Side-chain swaps in a minibinder against a Streptomyces protein

The target was a peptidoglycan binding-like domain-containing protein from Streptomyces.

Target sequence: MSVKRALVALAACTALGLTALSTSPASASISQGYIFGTGTITDDWGDEGPLWAGGKYQISNAVGLWQYVLWAEGAREQNGTAYDYADIDCDFGANTTYATKKLQARWGLEADGVVGSKTFSIADNHLRGSTGKVYYFGKARAVTFVRSSGGAYRFENPEAGVGSNLWETAIYDPFATCFVPGG

Starting binder: QSAEQNKYLNEIAEIVKSGSTSKEDVKKVADLLKKLKKSGMSNNEIVTQILKRAGRPDDYLPLLAKLLYAQ

Predicted structure:
């Protein structure tokens, strides 16, 4: 059940699964090494994260994917404007923390700046498509991701730009840093 | 959804289900999307409701996104 369905009928599943079970799915996601989903697209990210400033994965392609979500949502930055494309830099810094808190508040979540399973589970309700191209429908724009047949999520390299078809896997491991040499 | 929102959603969904990309149908979808946004529906809610009614024709998603965000 997606989070939106949860607003209607979910109580049972969330209580039962409270992210309870919760500790396991999040752990499994990280042990896979990348943002991953093989089931119904709108439930693909329920075990992802956590990502936050100062965390183990602060600099990673997984952060790059989340920053594309912030850009799609036009989340408010510290300077009061919408999160822009240049902010997609795979570094969960102060601007990304601020924008994450604003988006969490918009979504009725605790605005803690930590992108855990609850935050990812609302975000994935915005995904549409199937294996191959997956579209995130945000408040400001749609963003295209790729979900491989094996379930790995990819985003376009922001240095190459949207339309480049240069895809980066949303890897948690900081040594595989997106678009930063030596990584 | 209001009765008016449902009417617009149903009209869009029939076009999406048909797969039509005719000039007239594209313009009609664009106009109806504008009305739905003005009525207070979020983009995600609009897409959700259209796809629920139209049966998830994935090949229409790029055009739907283009029209939805062209406002």

Every structure and effect on binding here was a computed best guess, and none was measured.

The first mutant combined V47Y, R56S and L61Y. Binder V47 in helix 3 and L61 in helix 4 both lay against target R128 and F137, while loop residue R56 grazed target G129. After these swaps, predicted affinity fell far below that of the start, which remained the incumbent. The binder could not be placed reliably, perhaps because the tyrosines crowded a snug patch.

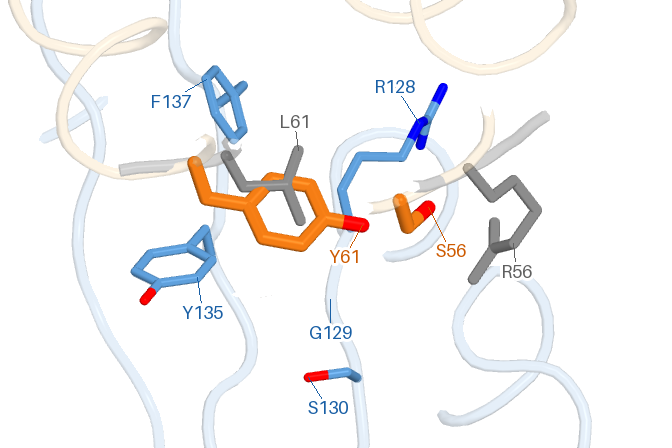
L61Y and R56S near target R128, G129 and F137, with old side chains gray, new ones orange and target residues blue. Here and below, any dashes link polar atoms that lie close in one sampled model; the text follows the consensus of the predictions, so the two can differ.

Next came N44D, L61V and A65R. Binder N44 in helix 3 touched target H126 and hydrogen-bonded to target R128, while L61 and A65 in helix 4 met target F137. The predicted call was much weaker binding. No dependable pose emerged; a long, charged arginine may have fitted poorly where a methyl group had sat.

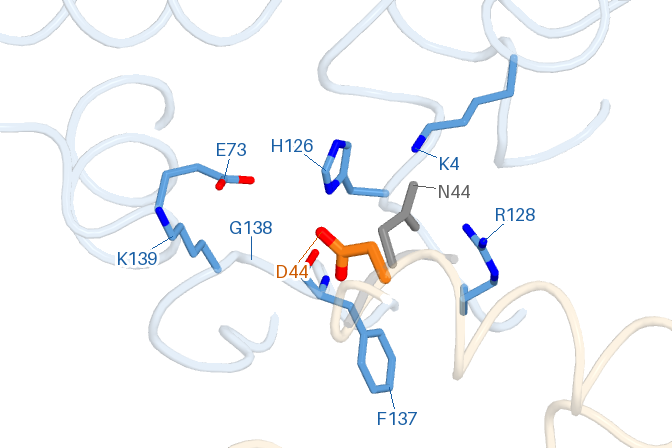
N44D, overlaid on the earlier pose, near target H126 and R128.

N44Q, T48A and D58K replaced hydrogen-bonding residues: binder N44 and T48 had bonded to target R128, and D58 in helix 4 to target S130. The model returned essentially unaltered binding, and the incumbent stayed. Q44 still touched target H126, A48 only brushed target R128, and K58 had a backbone hydrogen bond with target S130. The lost bonds to the arginine seemed dispensable in this combination.

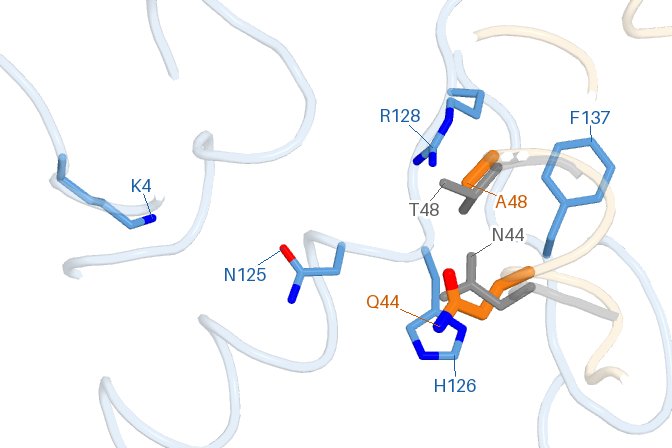
N44Q and T48A beside target H126 and R128.

V47S and D58E changed the valine against target R128 and F137 and the aspartate bonded to target S130. The mutant was expected to lose considerable affinity. Its placement was uncertain, but a small polar serine plausibly covered the phenyl ring less well than valine.

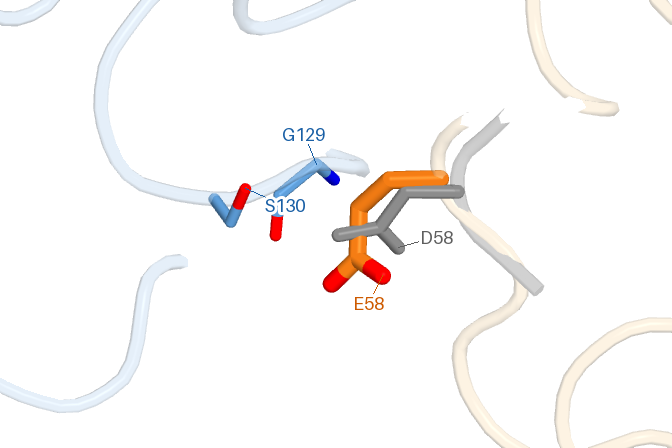
D58E beside target G129 and S130.

N43E, N44R and L61M altered binder N43, which hydrogen-bonded to the backbone of target K139, and two residues contacting target R128. The predicted call was weaker binding. E43 lost the backbone bond, and M61 kept target Y135 and F137 but left the arginine. R44 bonded to target H126 while bringing its positive charge near target R128, so repulsion may have contributed.

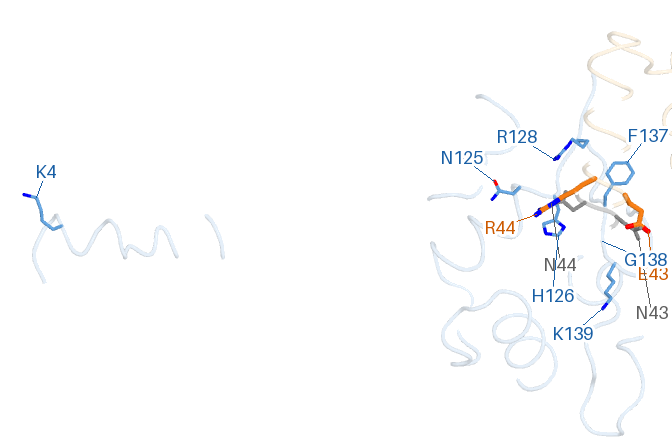
N44R and N43E near target H126, R128 and K139.

D58N, P62D and Y69M all fell in helix 4. Binder D58 had bonded to target S130 and P62 had touched target Y135, while Y69 spread across target F137, G138, A140, R141 and A142, bonding to the glycine's backbone. Modelled binding was severely impaired. D62 gained a hydrogen bond to target Y135, but N58 and M69 made only glancing contacts. Losing the broad footprint of Y69 was a likely cost.

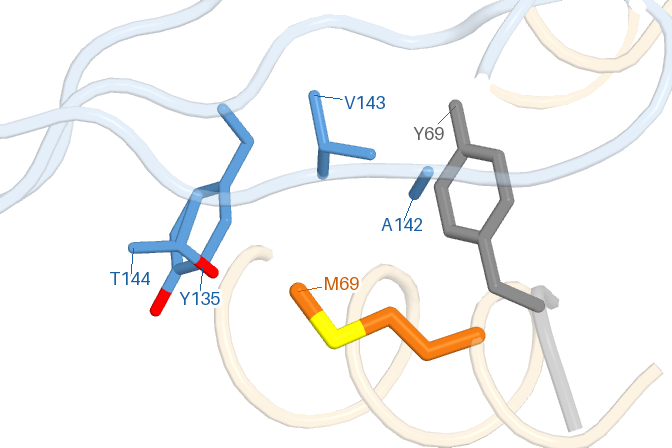
Y69M near target A142, V143 and T144, with the old binder overlaid on the new pose.

V47M, D58S and P62D revisited residues that met target F137, S130 and Y135, respectively. After the swaps, computed affinity dropped far below the incumbent's. With no trustworthy pose, the contacts offered no explanation.

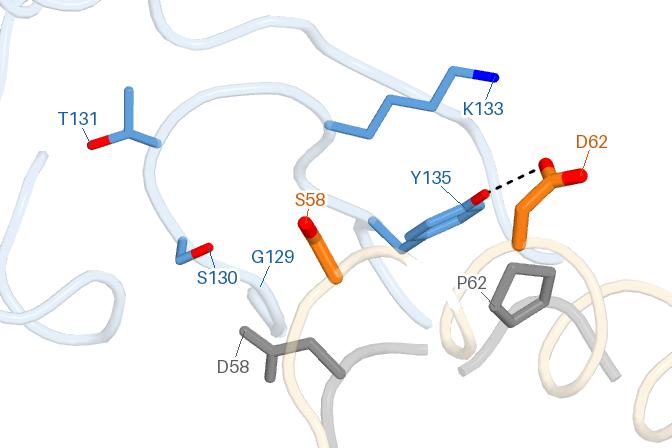
D58S and P62D near target S130 and Y135.

V47I, D58R and Y69R replaced the valine and tyrosine on target F137 and the aspartate at target S130. The prediction called for sharply reduced binding. The pose was unresolved, though an arginine at binder position 69 might have suffered both from lacking a ring and from facing target R141.

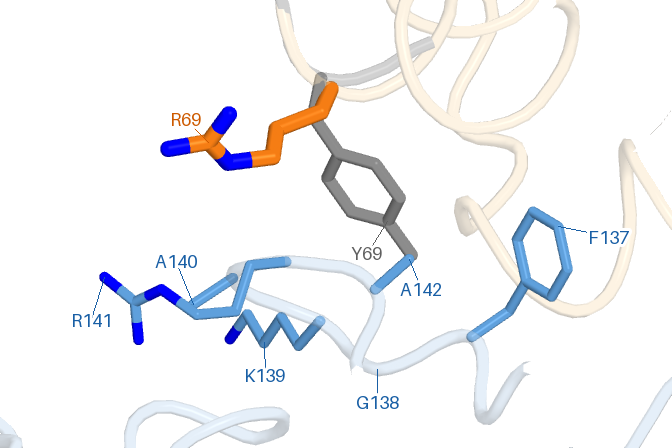
Y69R, overlaid on the earlier pose, near target F137, G138 and R141.

N43D and A65M changed the asparagine bonded to the backbone of target K139 and the alanine against target F137. The model reported badly impaired binding. It found no convincing arrangement, and as with the earlier arginine, binder position 65 may have lacked room.

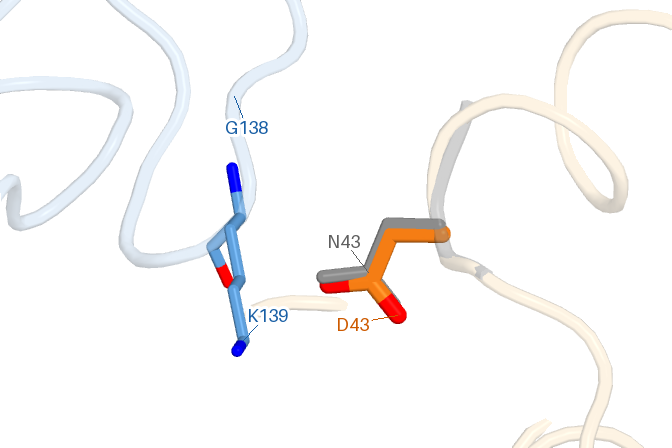
N43D, overlaid on the earlier pose, beside target G138 and K139.

T48M in helix 3 came with the loop swaps R56E and P57H. Binder T48 had bonded to target R128, R56 had grazed target G129, and P57 had no steady contact. After these swaps, the binder showed a predicted gain in affinity and became the incumbent, carrying all three forward. M48 merely brushed target R128, E56 grazed target S130, and H57 made no lasting contact. Those contacts explained little, although the charge reversal may have suited the neighborhood of target R128.

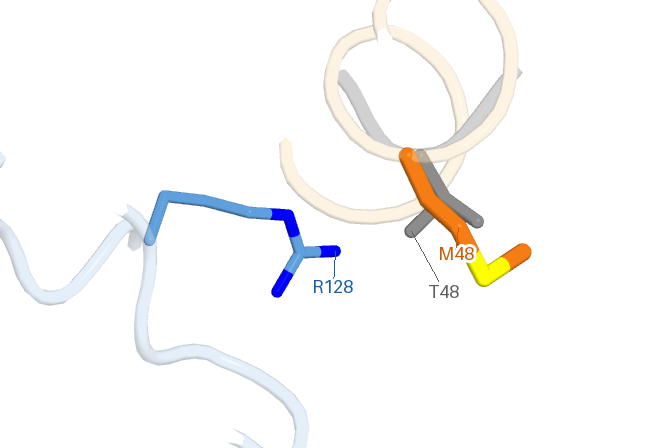
T48M beside target R128.

On that background, L51A and L68F replaced a helix 3 leucine against target R128 and a helix 4 leucine against target F137. The predicted call was a large loss of binding. A51 lost contact, F68 still met target F137, and binder N43 gained a bond to the backbone of target G138. Either lost packing or the bulkier ring could have been responsible.

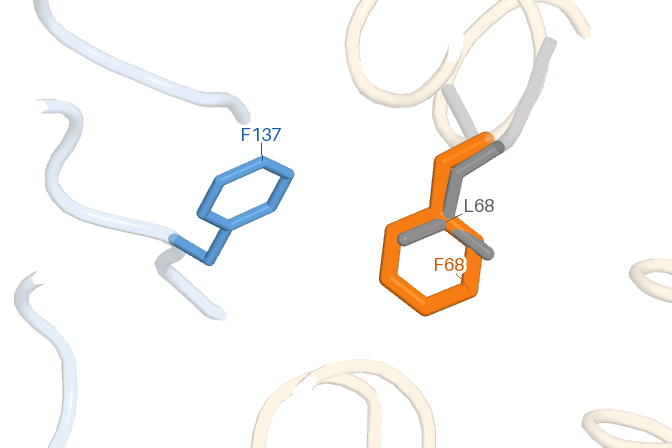
L68F beside target F137.

N44D, D58E and P62A altered the binder's hydrogen bonds to target R128 and S130 and its contact with target Y135. Binding came out far poorer in the model. D44 sat near target E73, suggesting repulsion, while E58 and A62 kept only faint contacts. Binder E56 gained a salt bridge to target R128, but binder V47 left that arginine and L68 left target F137.

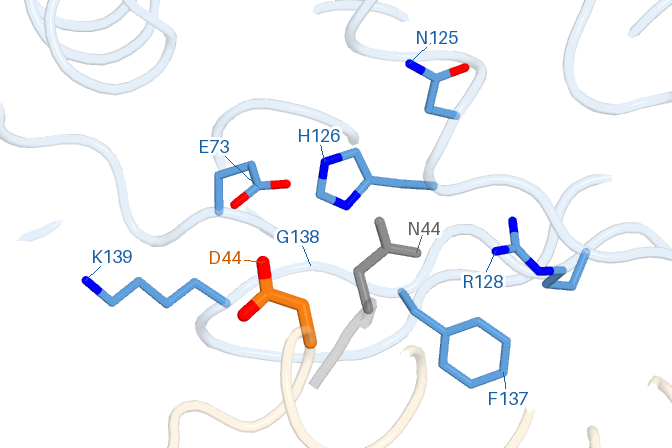
N44D near target E73, H126 and R128.

N44Q and E56V changed the asparagine at target H126 and R128 and the glutamate grazing target S130. Afterward, expected affinity was far below the incumbent's. Q44 bonded to target E73 and H126, V56 had no steady partner, and binder V47 and L68 lost the same contacts as in the preceding mutant. Since N44Q had been tolerated earlier, the lost negative charge was a suspect, though the backgrounds differed.

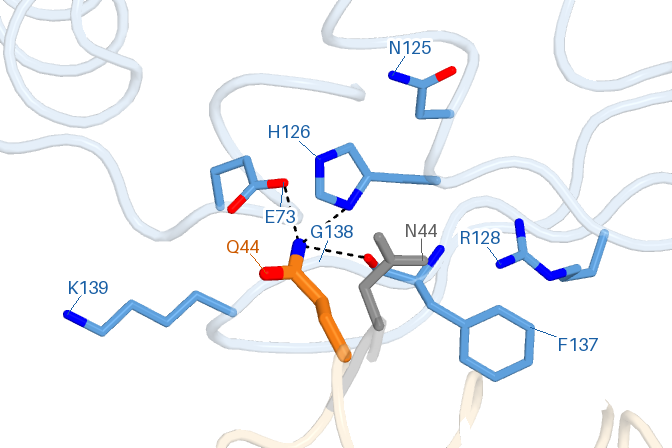
N44Q near target E73, H126 and G138.

E56K and L68F replaced that same glutamate and the leucine on target F137. The prediction was greatly reduced binding. Neither new residue held a steady contact, and binder D58 lost its bond to the backbone of target S130. This fitted a preference for negative charge at binder position 56, but L68F had also appeared in an earlier large loss.

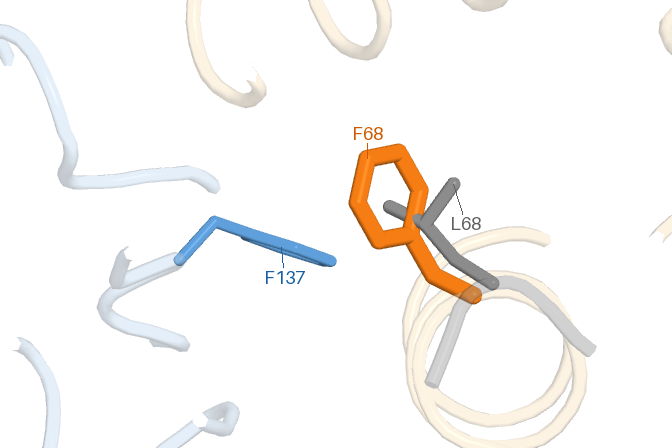
L68F shown with target F137.

N44Y, A65I and Y69L changed the asparagine bonded to target R128 and two helix 4 residues on target F137. The model gave heavily impaired binding. No reliable pose remained; extra bulk at binder positions 44 and 65 and the missing tyrosine at 69 were all plausible causes.

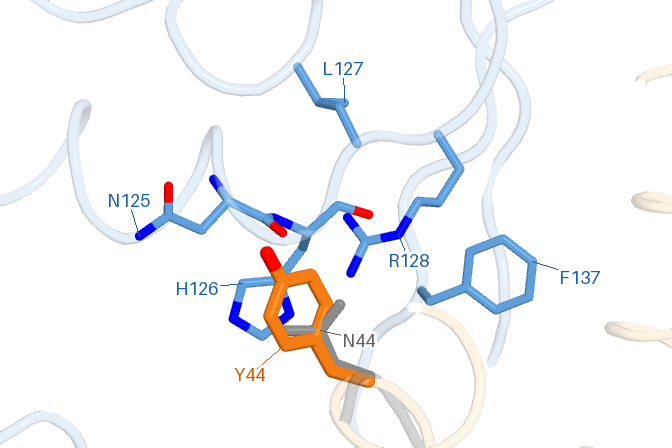
N44Y, overlaid on the earlier pose, near target H126 and R128.

D31S and N43P replaced a helix 2 aspartate without steady target contact and a helix 3 asparagine that now only skimmed target G138 and K139. After the swaps, predicted affinity rose far above the incumbent's, and both were kept. S31 stayed out of contact and P43 skimmed the same residues, so the contacts did not explain the gain. Proline may have steadied the beginning of helix 3, but neither swap was tested alone.

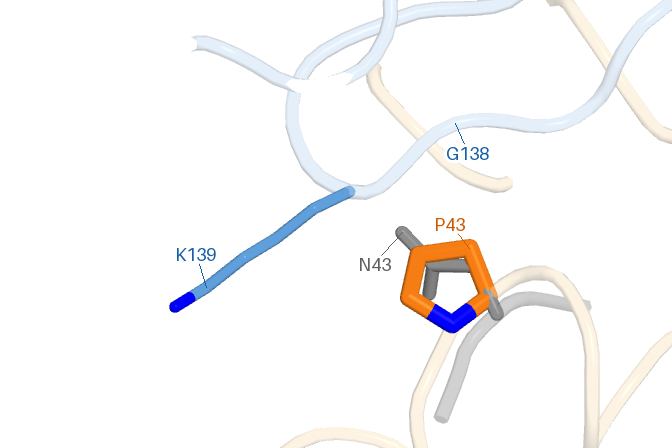
N43P beside target G138 and K139.

That mutant was the best overall, carrying D31S, N43P, T48M, R56E and P57H. It was predicted to bind far better than the start, with a confidently modelled interface.

Final binder: QSAEQNKYLNEIAEIVKSGSTSKEDVKKVASLLKKLKKSGMSPNEIVMQILKRAGEHDDYLPLLAKLLYAQ

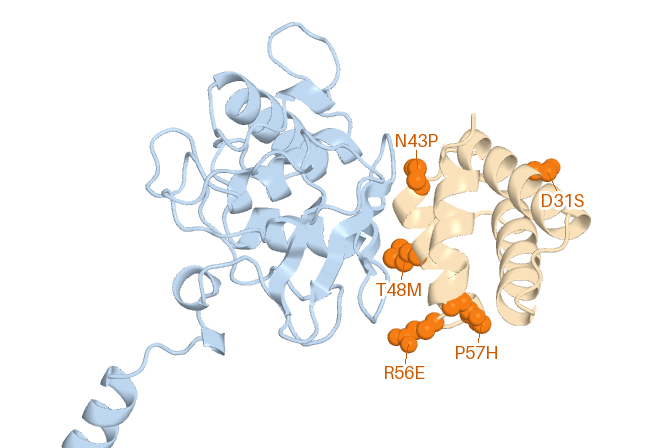
The final complex, with the target pale blue, the binder pale orange and side chains differing from the start as orange spheres.

The predictions favored keeping a nonpolar face against target R128, Y135 and F137: aliphatic side chains at binder V47, L51, L61 and L68, compact ones at P62 and A65, and the ring of Y69, a residue that also bonded to the backbone of target G138. Short polar side chains at binder N44 and D58 supplied hydrogen bonds to target R128 and S130, though one combination replaced both without apparent cost.

The predicted gains came in groups of swaps outside that core, which included proline at binder position 43, methionine at 48 and glutamate at 56. With the caveat that no swap was isolated, the predictions argued against charge at binder position 44, extra bulk at 65 or 68, trimming L51, and replacing V47 or Y69.